# A nanobody against the DjlA N-terminal domain-containing protein

The target was a co-chaperone DjlA N-terminal domain-containing protein from Bacteroidota, and the binder was a nanobody (VHH).

Target sequence: MQTKQTAHPLDKLLDTQQKKLAFFQNLILVAAADGRLDKDEGDFLVQIGQRLGLSYDDVRPIADNLSVLSFVVAADGLQRTLELQTLVQMMLQDGQIDPREYGLCLEYANRVGYNKQILDDMVTQLAGGAPDAGRNPPTVS

Starting design: QVQLVESGGGLVQPGRSLRLSCAASGYPIMFHTAAWYRQAPGKQRELVASIDFLSRTNYADSVKGRFTISRDNGKNTVYLQMNSLKPEDTAVYYCNVKEGEYWGQGTQVTVSS

Computed backbone of the complex, before any changes:
Amino acid sequence: MQTKQTAHPLDKLLDTQQKKLAFFQNLILVAAADGRLDKDEGDFLVQIGQRLGLSYDDVRPIADNLSVLSFVVAADGLQRTLELQTLVQMMLQDGQIDPREYGLCLEYANRVGYNKQILDDMVTQLAGGAPDAGRNPPTVS
Amino acid sequence: QVQLVESGGGLVQPGRSLRLSCAASGYPIMFHTAAWYRQAPGKQRELVASIDFLSRTNYADSVKGRFTISRDNGKNTVYLQMNSLKPEDTAVYYCNVKEGEYWGQGTQVTVSS
């Protein structure tokens, strides 16, 4: 069964800065749950923030206040699904699955009420629908 | 293109202060550890100070109490406030982000009477 216009870009559902920041807040909380943020997780957060069009000033209050912020599950099931799909699409964009990015996606999925099988099915569907979805691999980092 | 540009170095007398800045462009640094290293002539580069994404800091024993690392994520910039400078602080100071991945070209600090 087709959805409206086949795919909903997250940008239409997250049509305000506040919704984008709420999604990003949840992601930071998952990524930094143990009080640490390794460089691959840091890179992933940078990429997602850029995808959402968030500036450094937009996200600074979240980073400065992380210890008092809470994960908030979106009430809208479509929003939860599209948020996870966006994370998976970002993970798949260079044609490789980074284990730390996968771990973030899995923790996020669990927090919003999904499980590993649902995540893995989504990865398979999105990888099959986006051949060569990654950018050119970096030769030197 | 990721660039780190250090500034604020110079020649100063012992006991004086300098403030180094490292402006990053092409990459937002707020989710990564930033650090200052220094290298005196004929010596290996050594860590001076680091600051992580939660602003937790670490300092070399030789500068503890005199130097302060800080960051302004809105300006994508890292700072090193260097107080009570000593001749042994003379070195080229390098900004580093992402655990050794990005380096600036360095700024010279010379402490001499």

Residues are numbered sequentially along each chain, not by an antibody scheme. All structures and shifts in binding described here were computed, not measured.

The starting design sat on a largely helical face of the target. In CDR1, F31 lay against the target's F24, I28, L37, G42 and L45, with P28 and M30 beside the target's Y56. The target's D43 formed hydrogen bonds with the binder's Y27 and H32, and a salt bridge with K98 of CDR3. In CDR2, F53 and L54 met a nonpolar patch, while R56 hydrogen-bonded to the backbone of the target's G35.

## CDR1 on the target's helices

The first mutant, H32→K, made the modelled interaction much weaker. The histidine had rested on the target's K39, G42 and D43, and the mutant could not be placed reliably. Lysine might have paired with D43, but it probably brought unwelcome charge near the target's K39 and lost the ring's flat packing surface.

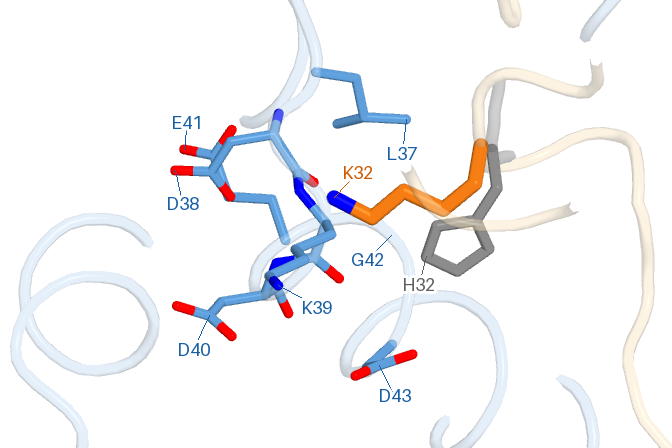
H32→K overlaid on the earlier pose near the target's K39, G42 and D43, with the old side chain gray, the new one orange and target residues blue. Dashes in these pictures mark polar contacts in a single prediction; the discussion ignores those that don't recur across predictions.

With P28→H, the predicted interaction weakened. Proline had touched the target's V46 and Y56. A polar ring may suit that spot less well, though no dependable pose emerged to show it.

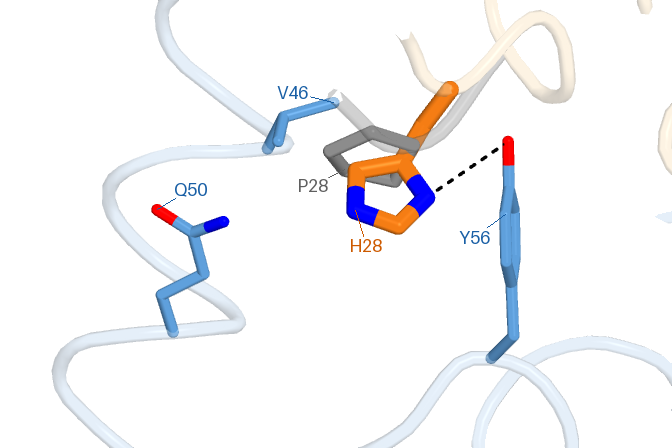
P28→H beside the target's V46, Q50 and Y56.

F31→L weakened the modelled interaction sharply and left the binding position uncertain. Leucine is also hydrophobic, but it is smaller and probably could not span the pocket lined by the target's F24, I28, L37 and L45.

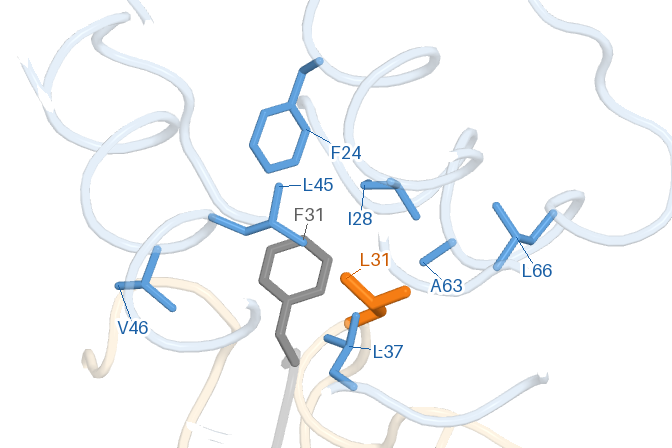
F31→L among the target's F24, I28, L37 and L45.

The P28→Y mutant had a weaker computed interaction. An aromatic ring in place of proline might have packed against the target's V46 and Y56, but no convincing arrangement was found.

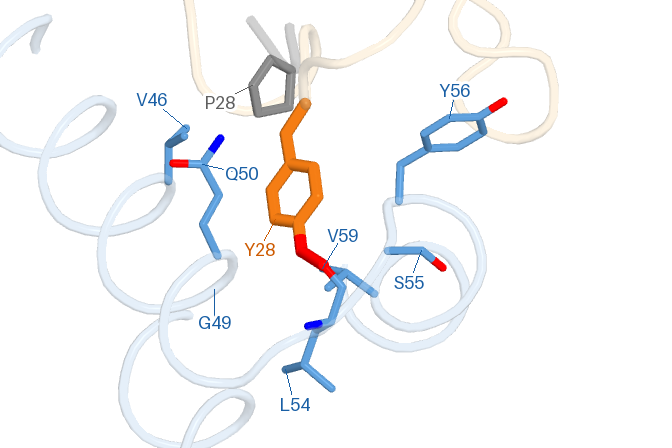
P28→Y near the target's V46, Q50 and Y56.

## CDR2 at the nonpolar patch

Under F53→R, the modelled interaction became far weaker. Phenylalanine had covered the target's A32 and L37, which offer no partner for a charged side chain. That mismatch may be why the mutant had no settled pose.

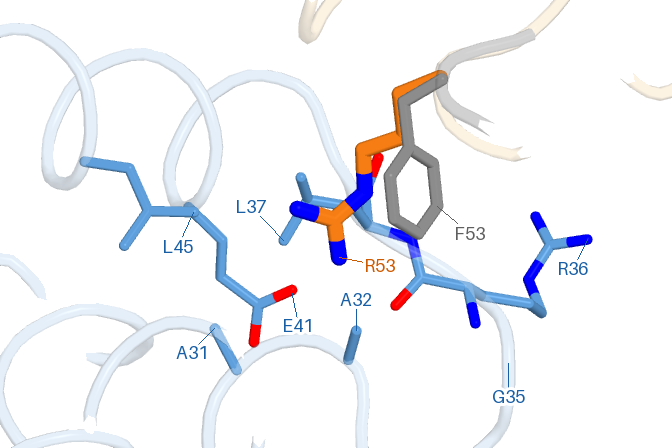
F53→R overlaid on the earlier pose near the target's A32, R36 and L37.

F53→S also brought a large predicted weakening, with no reliable placement. Serine is uncharged, but too small and polar to cover the target's A32 and L37. Together, these mutants suggested that position 53 needed nonpolar bulk.

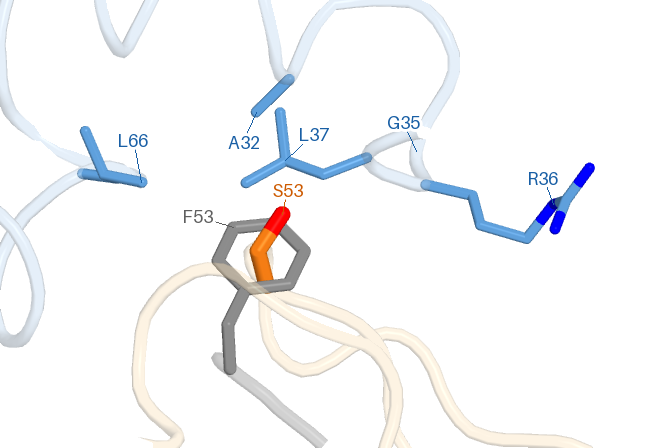
F53→S beside the target's A32, L37 and L66.

## CDR1 around the target's D43 and Y56

The modelled interaction grew weaker with Y27→H. Tyrosine had hydrogen-bonded to the target's D43. The shorter histidine may have been unable to reach, although the pose was too doubtful to tell.

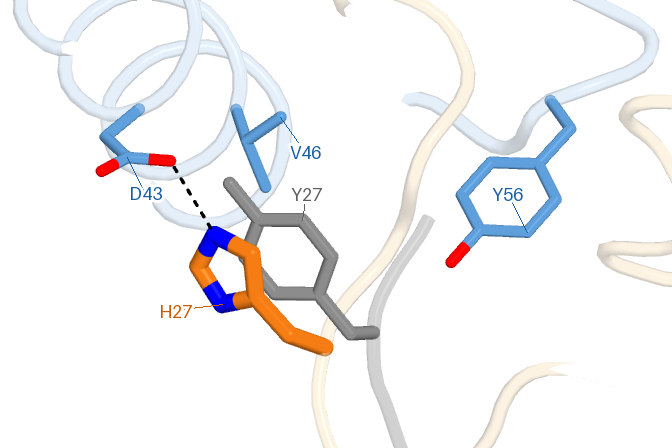
Y27→H with the target's D43, V46 and Y56.

Combining I29→T and H32→E made the predicted interaction much weaker, and the complex was poorly defined. The binder's I29 had made no lasting target contact, whereas glutamate replaced a hydrogen-bond partner of the target's D43 with a like charge. Repulsion was plausible, but threonine could also have disturbed the loop, and the two effects could not be separated.

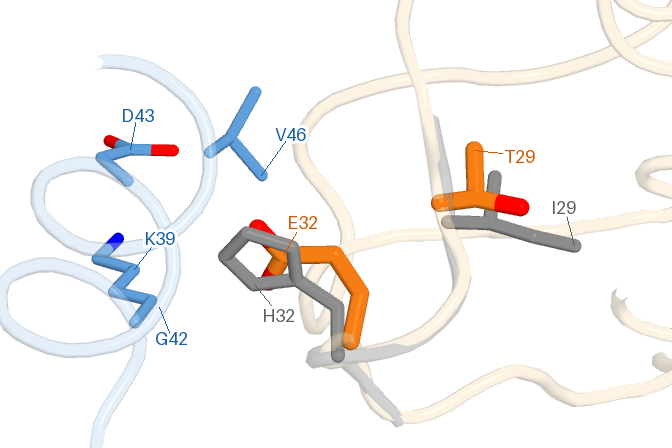
I29→T and H32→E overlaid on the earlier pose near the target's K39, G42, D43 and V46.

P28→M gave a weaker modelled interaction and no trustworthy pose. Methionine is nonpolar, like the proline that had met the target's V46 and Y56, so polarity alone could not explain the results here. The starting design remained the working design.

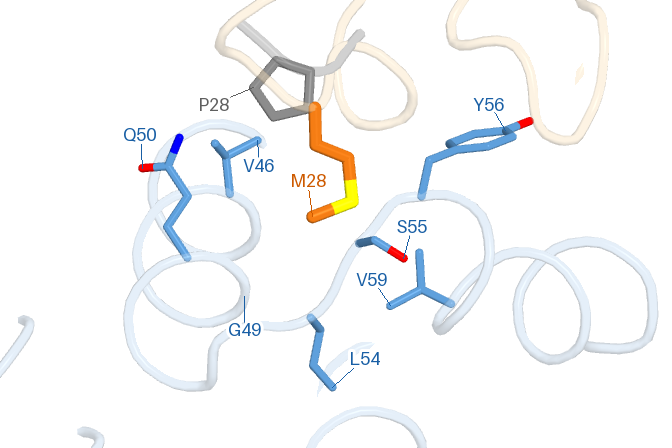
P28→M near the target's V46, Q50 and Y56.

## CDR2 beside the target's G35 loop

L54→F strengthened the modelled interaction. The binder's leucine had touched the target's L66; phenylalanine instead lay against A32, G35 and R36, while the binder's F53 took over the L66 contact. A broad ring probably suited the surface exposed by the target's small alanine and glycine. This mutant became the working design.

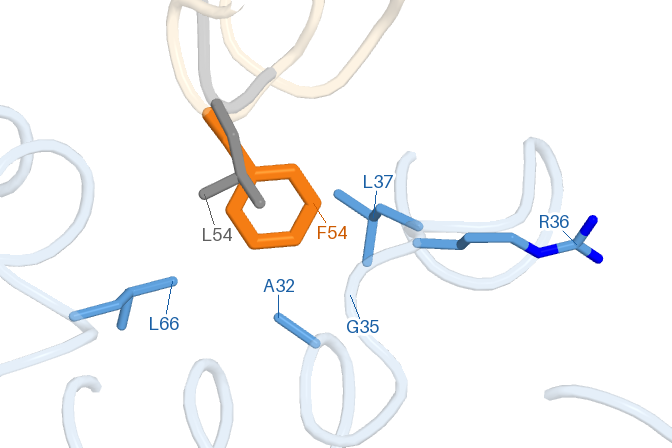
L54→F with the target's A32, G35, R36 and L66.

## CDR1 packing along the helices

Together, M30→L and H32→F made the computed interaction stronger. Methionine had contacted the target's Y56 and V59, whereas leucine met V59 and A63. F32 kept histidine's packing against the target's K39, G42 and D43, gave up the hydrogen bond and reached V46. Better nonpolar packing may have outweighed the lost bond, but neither change could be credited alone. Both were carried forward.

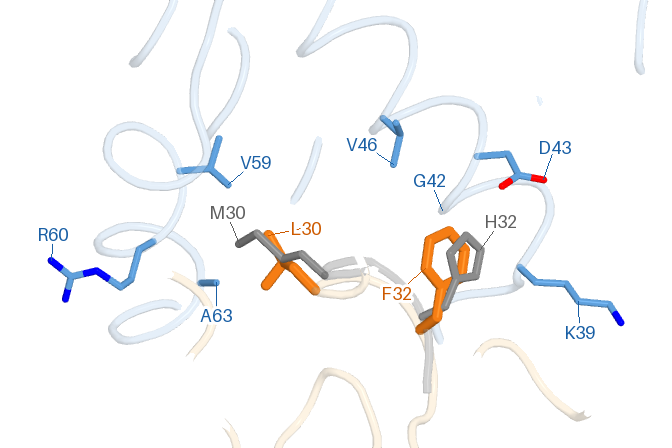
M30→L and H32→F with the target's K39, G42, D43, V46, V59 and A63.

After P28→L, the modelled interaction was stronger. Proline's contacts with the target's V46 and Y56 disappeared, and leucine made no persistent ones of its own. However, the binder's Y27 gained packing against the target's S55 and Y56 and a hydrogen bond to the backbone of the target's L54.

The benefit therefore seemed indirect, perhaps from a rearranged loop. Histidine, tyrosine and methionine had also removed the proline, but in the starting design, and the contacts did not reveal whether side chain or background made the difference. L28 joined the working design.

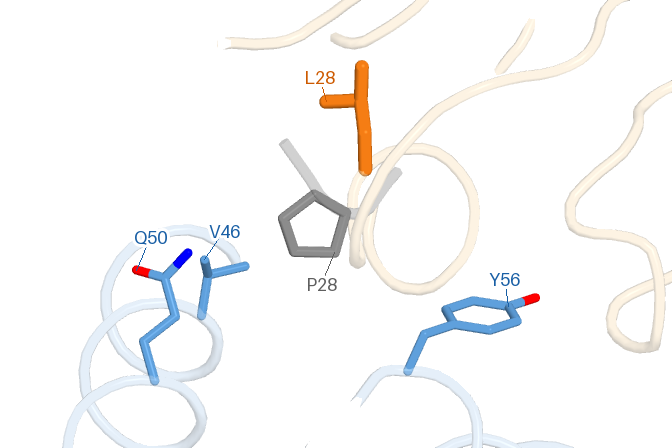
P28→L near the target's V46, Q50 and Y56.

## Positions 54 and 31 on the target's surface

The reversion F54→L weakened the predicted interaction. Where phenylalanine had covered the target's A32, G35 and R36, leucine touched only G35. The binder's F53 shifted onto those residues but let go of the target's L66, and Y27 lost the target's S55. Two rings apparently covered this region better than one, so F54 stayed.

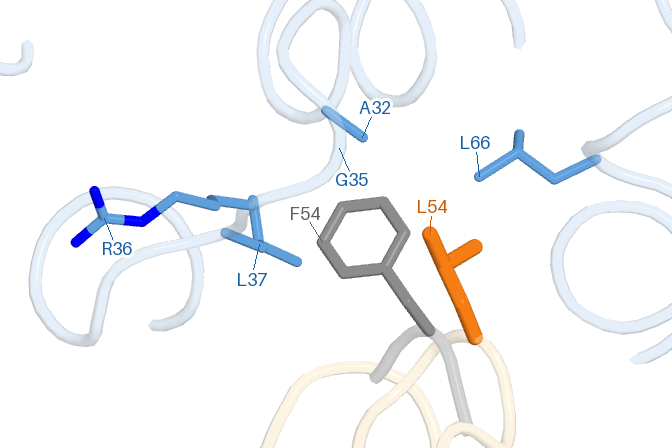
F54→L with the target's A32, G35, R36 and L66.

F31→S left the modelled interaction far weaker, without a credible pose. In the working design, F31 was surrounded by the target's F24, I28, L37, L45 and V46. Serine would probably have left that hydrophobic pocket mostly empty.

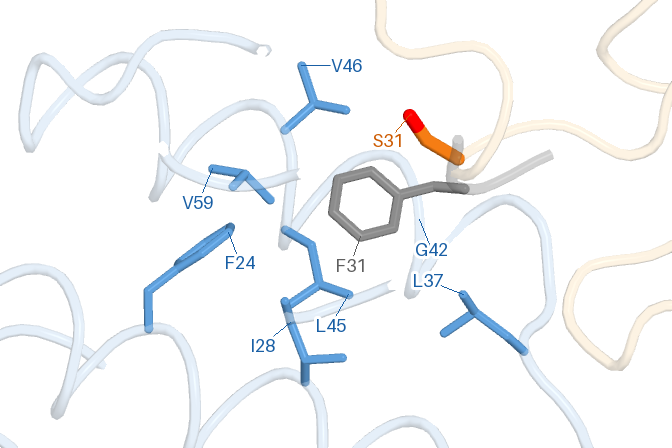
F31→S overlaid on the earlier pose among the target's F24, I28, L37, L45 and V46.

A large predicted weakening also followed F31→K, whose placement was unresolved. Lysine has length, but would have put a charge into the same nonpolar pocket. Like leucine and serine, it lacked the ring that seemed to fit there.

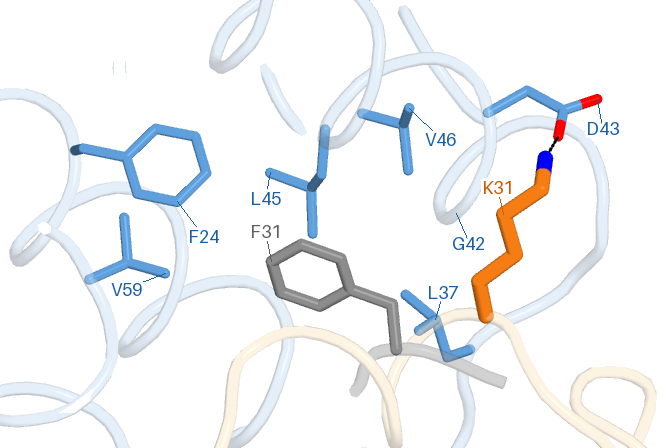
F31→K near the target's F24, L37, L45 and V46.

With F54→K, the computed interaction became much weaker and no clear pose remained. Lysine gave up the flat surface that had covered the target's A32, G35 and R36, and may also have been repelled by R36.

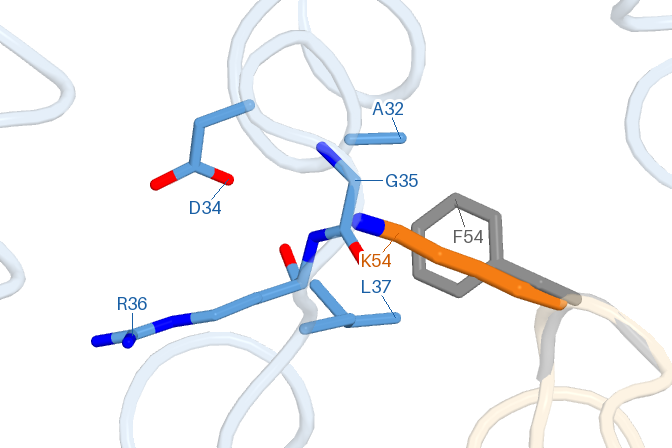
F54→K overlaid on the earlier pose near the target's A32, G35 and R36.

## The resulting complex

The best design overall carried P28→L, M30→L, H32→F and L54→F.

Final design: QVQLVESGGGLVQPGRSLRLSCAASGYLILFFTAAWYRQAPGKQRELVASIDFFSRTNYADSVKGRFTISRDNGKNTVYLQMNSLKPEDTAVYYCNVKEGEYWGQGTQVTVSS

Its modelled interaction was much stronger than the starting design's, although the interface was predicted with only moderate confidence. Framework residues also took part: N73 hydrogen-bonded to the target's Y56 and D64, and N76 leaned on Y56.

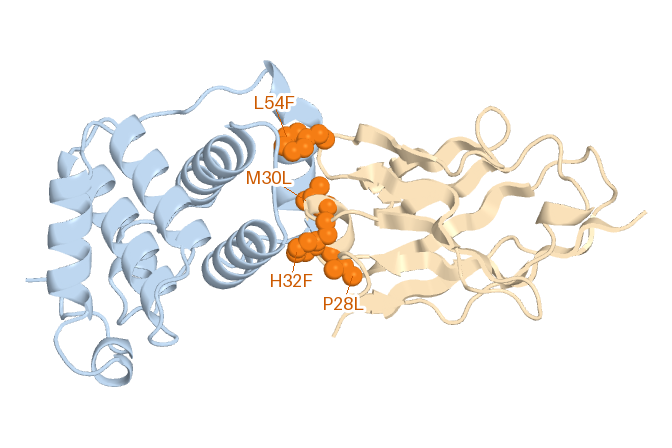
The final complex, with the target pale blue, the binder pale orange and the side chains that differ from the start as orange spheres.

## What this target wants from a binder

The predictions favored an interface built on aromatic side chains. Phenylalanine was preferred at binder position 31 for the hydrophobic pocket, at 53 against the target's L37 and L66, and at 54 over the target's A32, G35 and R36. Tyrosine was preferred to histidine at 27. L30 and F32 were favored as a pair, and leucine at 28 seemed to help through Y27.

The binder's R56 hydrogen bond to the target's G35 and its K98 salt bridge to the target's D43 persisted, though neither position was varied.

The predictions argued against lysine at 31, 32 or 54, arginine at 53, serine at 31 or 53, and the T29–E32 pair. Even leucine fell short of phenylalanine at 31 and 54, suggesting that this target called for size and flat shape as well as hydrophobicity.